# Fitting a nanobody to the helix and strands of HypA

How can one binder suit greasy side chains, exposed backbone and charged groups at once? This site on the hydrogenase maturation factor HypA from Lawsonia intracellularis presents all three, where a helix lies beside strands.

Target sequence: MHEMSLVTGILSIIQEEMSKNGVNKLQRVKVCYGELTNIVPDSLQFAFKIFTEGTSLEGAILEIEKIPLMLRCSNCLSLFTPEDKQKIFFITCPSCKKEVAYNVETGREFYIQHLEVE

Starting nanobody: EVQLLESGGGEVQPGGSLRLSCAASGFTLSTYEMSWYRQAPGKQREWVSYIRPSGSTEYAESVKGRFTISRDNAKNTLYLQMSSLRAEDTAVYYCAKSLGIFFGAPSPEEADVWGQGTLVTVKP

A model of the two together, with the target as the first chain:
């Protein structure tokens, strides 16, 4: 399970950070994910609930924020959002009007932005 | 405003040592993952080391055992102690504040704030 594996990784990091800081309670964790990761937020929430239930982390709040897909034109370096996110291989830059290569500036991320502990 | 200011670079002989400093302002350094990166002439910027809020550290394989990352929370300052320096360590060294704790190999796109860089030259 993609989301189950992600939650396992999140909890591993949280437990390491809590252990080294000598704290026992997780209040809140905020996670940011990029549109291109294909993460389903509700599945991530469900997996988090399942893996924390019956543990010292039970009751902790998982906040999830989506990071939009942003592309950078290789020709003119302008930053833009594609109109059709499923057709990013053949995109004309809205600025310079050329059909050129681009770089994914944002949209592939997955990270823990913030932890609130007690 | 958030700022990072590196210092401590210079010229050194092979086998020598240097300590880099990075003074942070506008945020509490110890609450974020902080990193050192370096960029050699004609090369891509590469990750050197990080320290996490917990104090957990990691190093690129090329510097393990020779470099030590640390911080002084009272001074809001990040350090990189470099020992047994080699010619291939010649680079501009950058301090960076991470967006958060990422999974996988560290990379420059994880940072949202960079310092100006400090040049380290190891004489051949």

All structures and binding outcomes here are computed, not measured. Numbering runs sequentially along each chain rather than following an antibody scheme. Each step is compared with the working design, the best so far.

## P53R

Q: Binder Pro53, in the CDR2 loop, grazes target Glu17 and Asn21. Following P53R, how does binding compare?

A: It is predicted to be worse, so proline stays. No reliable pose emerges to explain why.

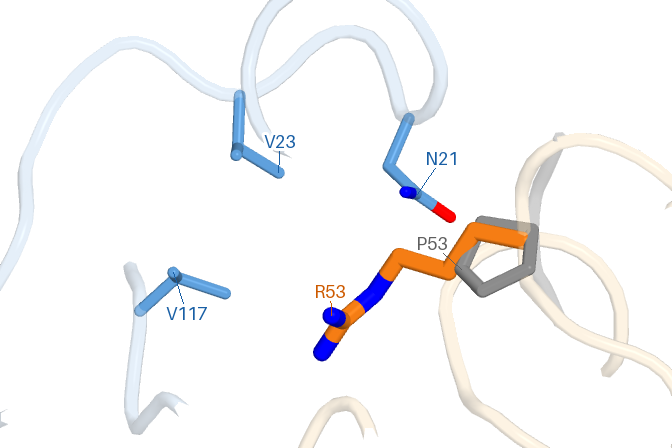
P53R near target Asn21, Val23 and Val117 (blue), with the old side chain gray, the new one orange and the old binder overlaid on the new pose. Only one of the repeated predictions is pictured each time, with dashes for its possible hydrogen bonds; only those that persist from model to model count as bonds in the text.

## S56R and F103I

Q: Binder Ser56 hydrogen-bonds to target Glu16, while Phe103 in CDR3 rests against target Gly9, Ile10, Ile13, Phe110 and Ile112. What happens to affinity with S56R and F103I?

A: Predicted affinity rises, and both swaps are kept. Arg56 forms a salt bridge with Glu16. Ile103 fits the hydrophobic patch and makes a backbone-to-backbone hydrogen bond with Phe110. Either change could explain the gain.

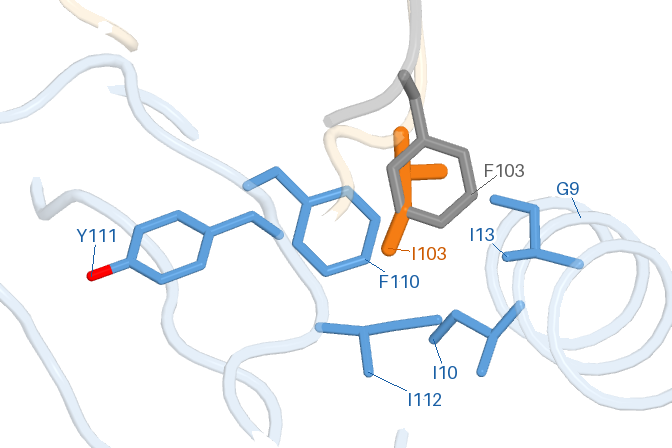
F103I beside target Ile10, Ile13, Phe110 and Ile112.

## I103F and E109Q

Q: Binder Ile103 pairs with target Phe110, and binder Glu109 brushes target Arg108 and Glu109. Which way do I103F and E109Q move binding?

A: Slightly downward in the prediction, so neither stays. Phe103 recovers its earlier packing but loses the backbone bond, which may contribute. Gln109 makes no lasting contact.

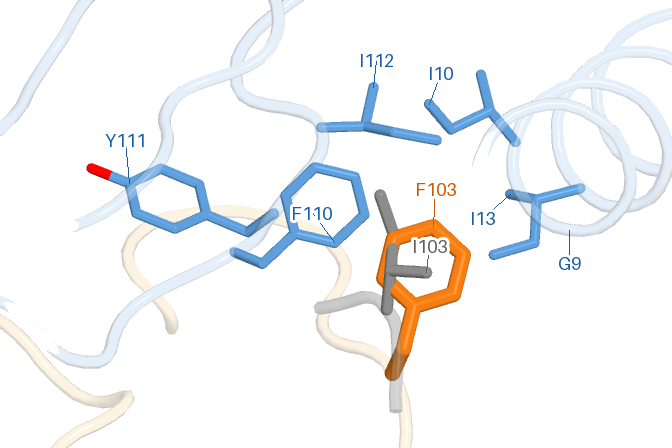
I103F among target Gly9, Ile10, Ile13 and Phe110.

## E33D and F102P

Q: Binder Glu33 in CDR1 has no stable contact, and binder Phe102 lies against target Glu109 and Tyr111. Any benefit from E33D and F102P?

A: Yes, a predicted benefit, and both join the working design. Asp33 stays uninvolved and Pro102 only skims the target. However, binder Arg52 gains a salt bridge to target Glu16, and binder Pro53 and Ser107 gain hydrogen bonds. Proline may shape CDR3 favorably, though its effect is not isolated.

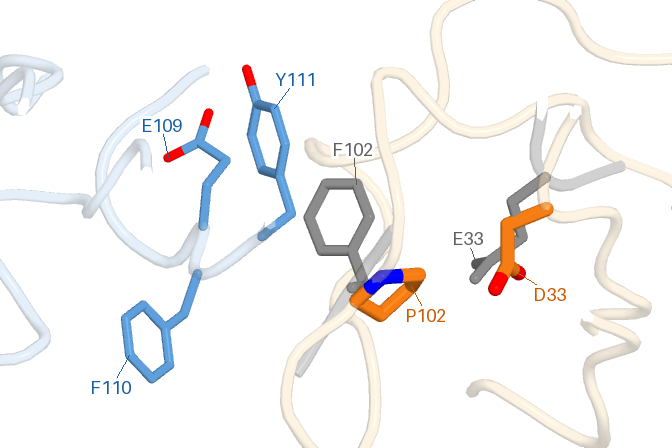
F102P and E33D, with target Glu109, Phe110 and Tyr111.

## R52T and I103F

Q: Binder Arg52 touches target Ile13 and bridges to Glu16, while binder Ile103 occupies the hydrophobic patch. Is R52T with I103F a downgrade?

A: Yes, a large predicted downgrade, and both are dropped. Thr52 hydrogen-bonds to target Glu17, while Phe103 reaches target Val31. Losing the salt bridge and the backbone bond at 103 probably outweighs these additions.

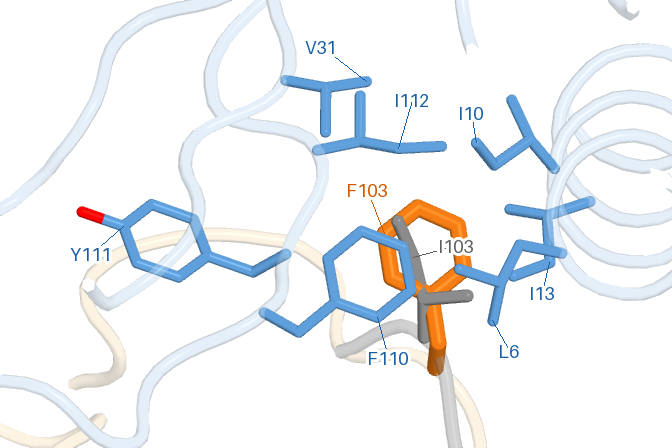
I103F near target Ile10, Val31 and Phe110.

## I103F and E110R

Q: Binder Ile103 and Glu110 both hydrogen-bond to the backbone of target Phe110, and Glu110 also touches target Glu109 and Tyr111. How do I103F and E110R look?

A: Poor: modelled binding deteriorates sharply, and neither is kept. The pose is uncertain, but disturbing two bonds to the same strand is a plausible cause.

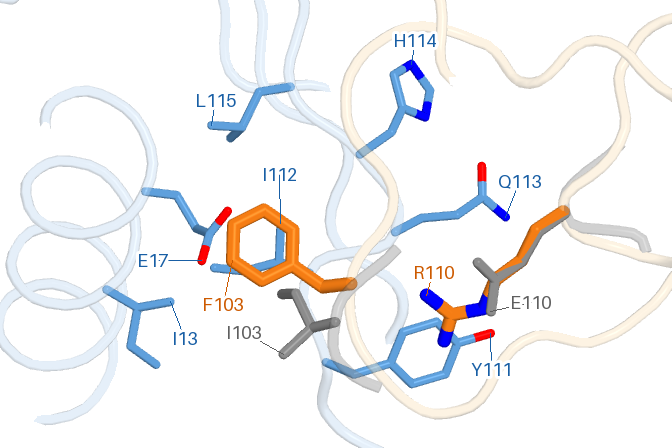
I103F and E110R, with the old binder overlaid on the new pose, near target Ile13, Tyr111 and His114.

## P53H and I103W

Q: Binder Pro53 bonds through its backbone to target Lys20, and binder Ile103 nestles between helix and strand. How does the binder compare after P53H and I103W?

A: It is expected to bind far worse, so the working design stands. No dependable pose is found. Tryptophan may be too bulky, although histidine could share the blame.

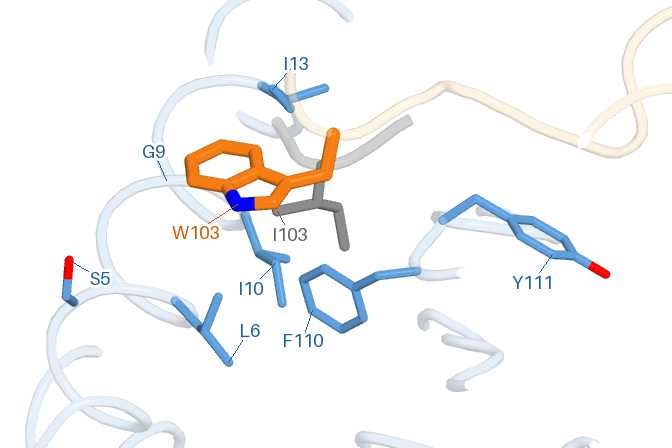
I103W near target Leu6, Ile10, Ile13 and Phe110.

## I103F and E109Q

Q: Binder Ile103 still pairs with target Phe110, while binder Glu109 now holds target Arg108 by a salt bridge and a hydrogen bond. What happens to affinity with I103F and E109Q this time?

A: Computed affinity falls steeply, no convincing pose remains, and both are discarded. This pair costs little in the earlier setting, suggesting that the glutamate's charge matters more once it engages Arg108.

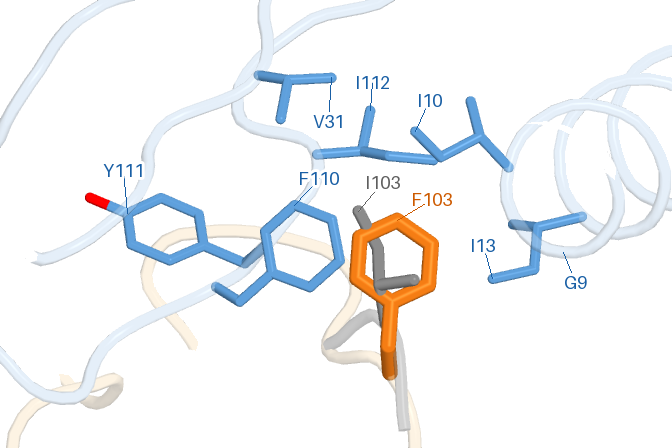
I103F beside target Ile13, Val31, Phe110 and Ile112.

## I101W

Q: Binder Ile101 leans on target Ile13 and Glu17 and pairs backbones with Ile112. In which direction does I101W shift binding?

A: There is no clear predicted shift, so isoleucine stays. Trp101 keeps the backbone bond, hydrogen-bonds to Glu17 and reaches target His114 and Leu115. Binder Arg52 loses its salt bridge, perhaps offsetting those gains.

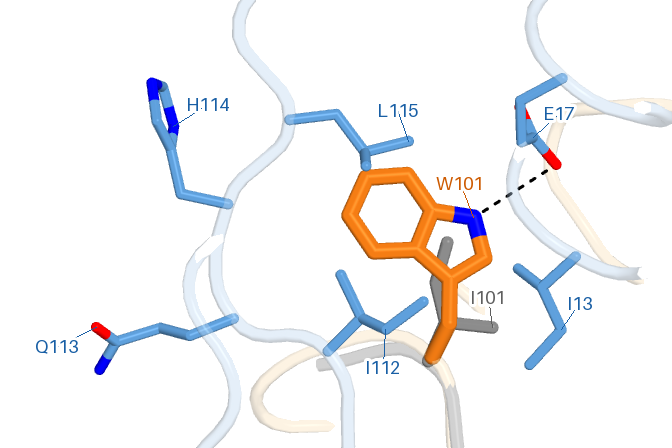
I101W with target Ile13, Glu17, Ile112, His114 and Leu115.

## E109K and E110Q

Q: Binder Glu109 bridges to target Arg108, and binder Glu110 bonds to the backbone of target Phe110. Any benefit from E109K and E110Q?

A: None: the pair is a large predicted liability and is dropped. Lys109 turns to target Glu105, while Gln110 keeps the hydrogen bond. Removing both negative charges near Arg108 may cost more than the new salt bridge returns.

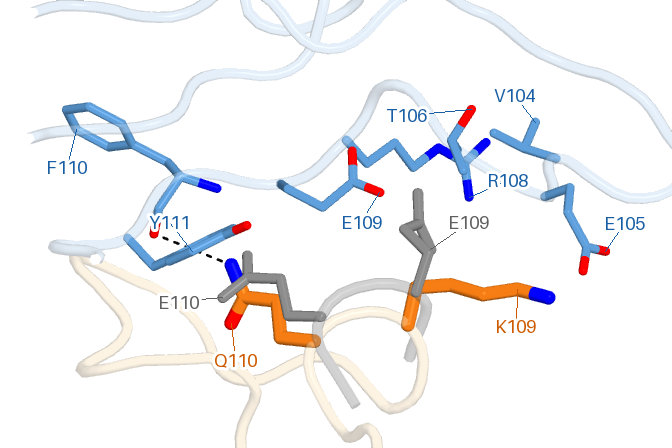
E109K and E110Q beside target Glu105, Arg108, Glu109 and Phe110.

## T57I and S107I

Q: Binder Thr57 has no regular contact, and binder Ser107 hydrogen-bonds to the backbone of target Arg108. Should T57I with S107I count as a downgrade?

A: No, it is a slight predicted upgrade, and both carry forward. Ile107 lies against Arg108, whose hydrocarbon stem may suit a nonpolar neighbor. Ile57 makes no persistent contact, though it could help indirectly.

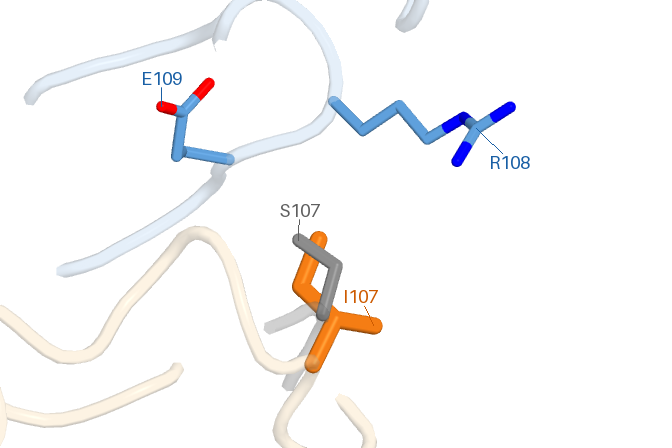
S107I next to target Arg108 and Glu109.

## I103Y

Q: Binder Ile103 contacts target Ile10, Ile13, Phe110, Tyr111 and Ile112. How does I103Y look for binding?

A: Poor: predicted binding deteriorates, so isoleucine remains. Tyr103 keeps the backbone pairing and bonds to the backbone of target Ser5, but leaves Ile13, Tyr111 and Ile112. Side-chain fit apparently matters alongside the pairing.

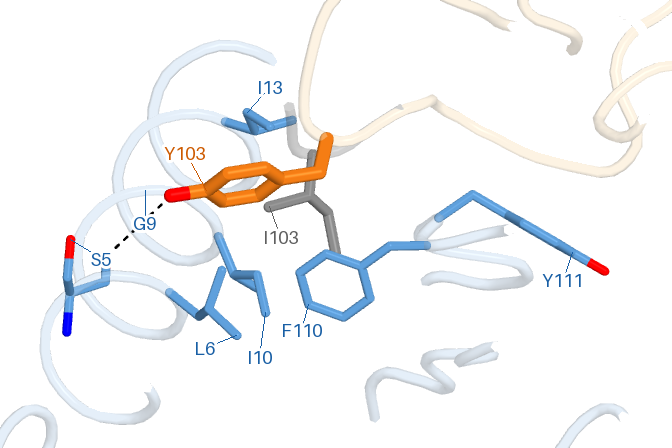
I103Y near target Ser5, Leu6, Ile10 and Phe110.

## E110F

Q: Binder Glu110 touches target Glu109 and bonds to the backbone of target Phe110. Following E110F, how does the binder compare?

A: It is predicted to bind far worse, and the swap is rejected. There is no trustworthy pose, but phenylalanine's side chain cannot make that hydrogen bond, and its ring may fit badly.

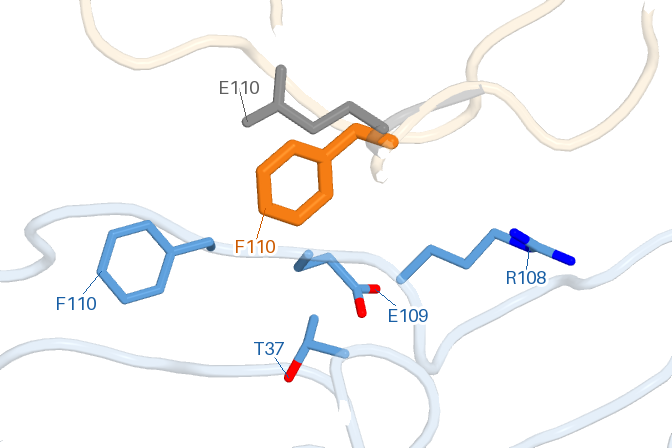
E110F, with the old binder overlaid on the new pose, near target Thr37, Arg108 and Phe110.

## G104D

Q: Binder Gly104 just grazes target Phe110. What happens to affinity with G104D?

A: Modelled affinity holds steady, and glycine stays. Asp104 also makes only glancing contact, so its charge probably has little to act on.

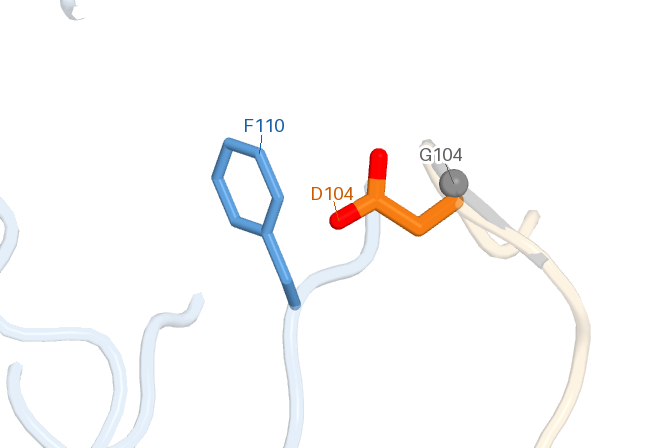
G104D beside target Phe110.

## R56K and P102R

Q: Binder Arg56 bridges to target Glu16, while binder Pro102 skims target Ile13, Phe110 and Tyr111. Which way do R56K and P102R move binding?

A: Downward, by prediction, so neither is kept. Both new residues retain the old contacts, leaving the loss largely unexplained. Binder Ile101 does slip off Ile13, possibly reflecting a changed loop shape without proline.

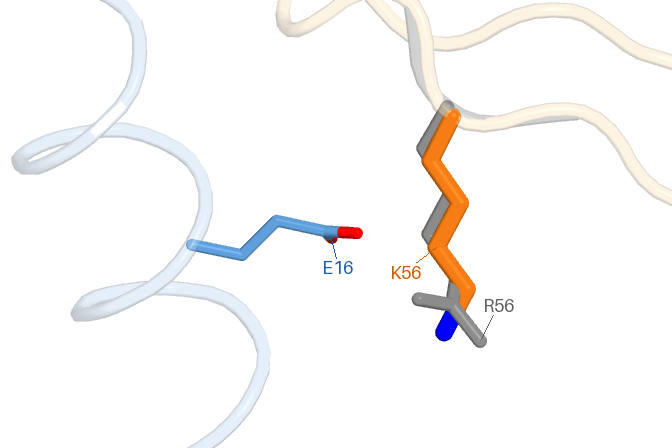
R56K facing target Glu16.

## P53R

Q: Binder Pro53 now only brushes target Glu17. Any benefit from P53R in this working design?

A: Yes, a predicted benefit, and the swap is kept. Arg53 settles against Glu17 while binder Ser54 gives up some contacts. Positive charge may suit this acidic stretch of helix, but since the same swap hurts the starting design, the benefit seems to depend on the intervening changes.

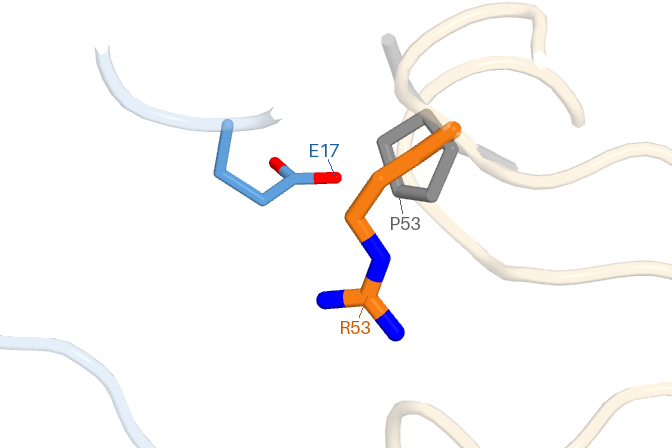
P53R beside target Glu17.

## L99M and P102I

Q: Binder Leu99 rests on target Tyr111, and binder Pro102 lightly meets target Ile13, Phe110 and Tyr111. Is L99M with P102I a downgrade?

A: Yes, a slight predicted one, so both are dropped. Met99 still touches Tyr111, and Ile102 grazes only Ile13. Binder Ile103 loses its backbone bond and Ile101 leaves Ile13, again hinting that proline shapes the loop.

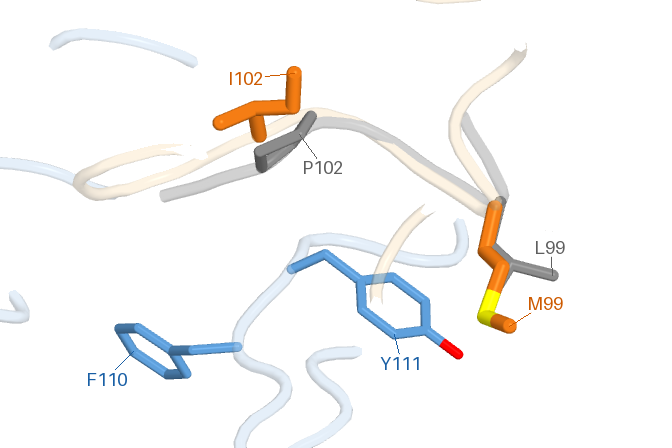
L99M and P102I near target Phe110 and Tyr111.

## What HypA asks of a binder

The best design carries E33D, P53R, S56R, T57I, F102P, F103I and S107I. It has a confidently modelled interface and is predicted to bind far better than the start.

Final sequence: EVQLLESGGGEVQPGGSLRLSCAASGFTLSTYDMSWYRQAPGKQREWVSYIRRSGRIEYAESVKGRFTISRDNAKNTLYLQMSSLRAEDTAVYYCAKSLGIPIGAPIPEEADVWGQGTLVTVKP

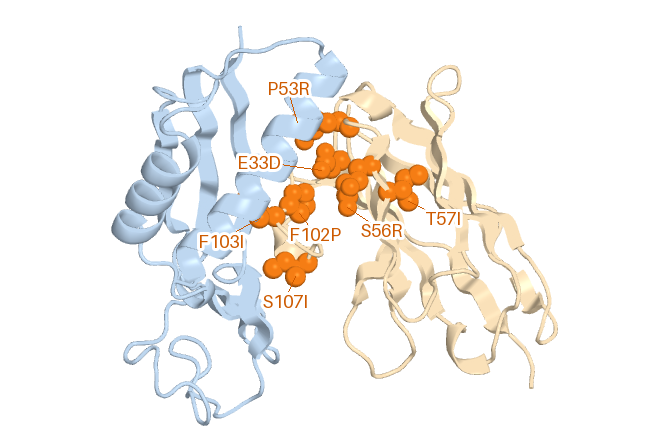
The final complex, with the target pale blue, the binder pale orange and the changed side chains as orange spheres.

The predictions favor a CDR3 whose residues 101 and 103 pair backbones with target Ile112 and Phe110 while covering the hydrophobic patch, with binder Leu99 on target Tyr111. Isoleucine fares best of the residues tried at 103, whereas 101 tolerates tryptophan without gain. Proline at 102 appears helpful, though it is never changed alone.

Around that core, they favor arginines at binder 52 and 56 facing target Glu16 and, with the other swaps in place, at 53 against target Glu17. Binder 109 and 110 do best as glutamates, engaging target Arg108 and the Phe110 backbone, and isoleucine at 107 may add a little. The predictions argue against placing aromatic side chains at binder 103, replacing those glutamates, and assuming that extra contacts raise predicted affinity.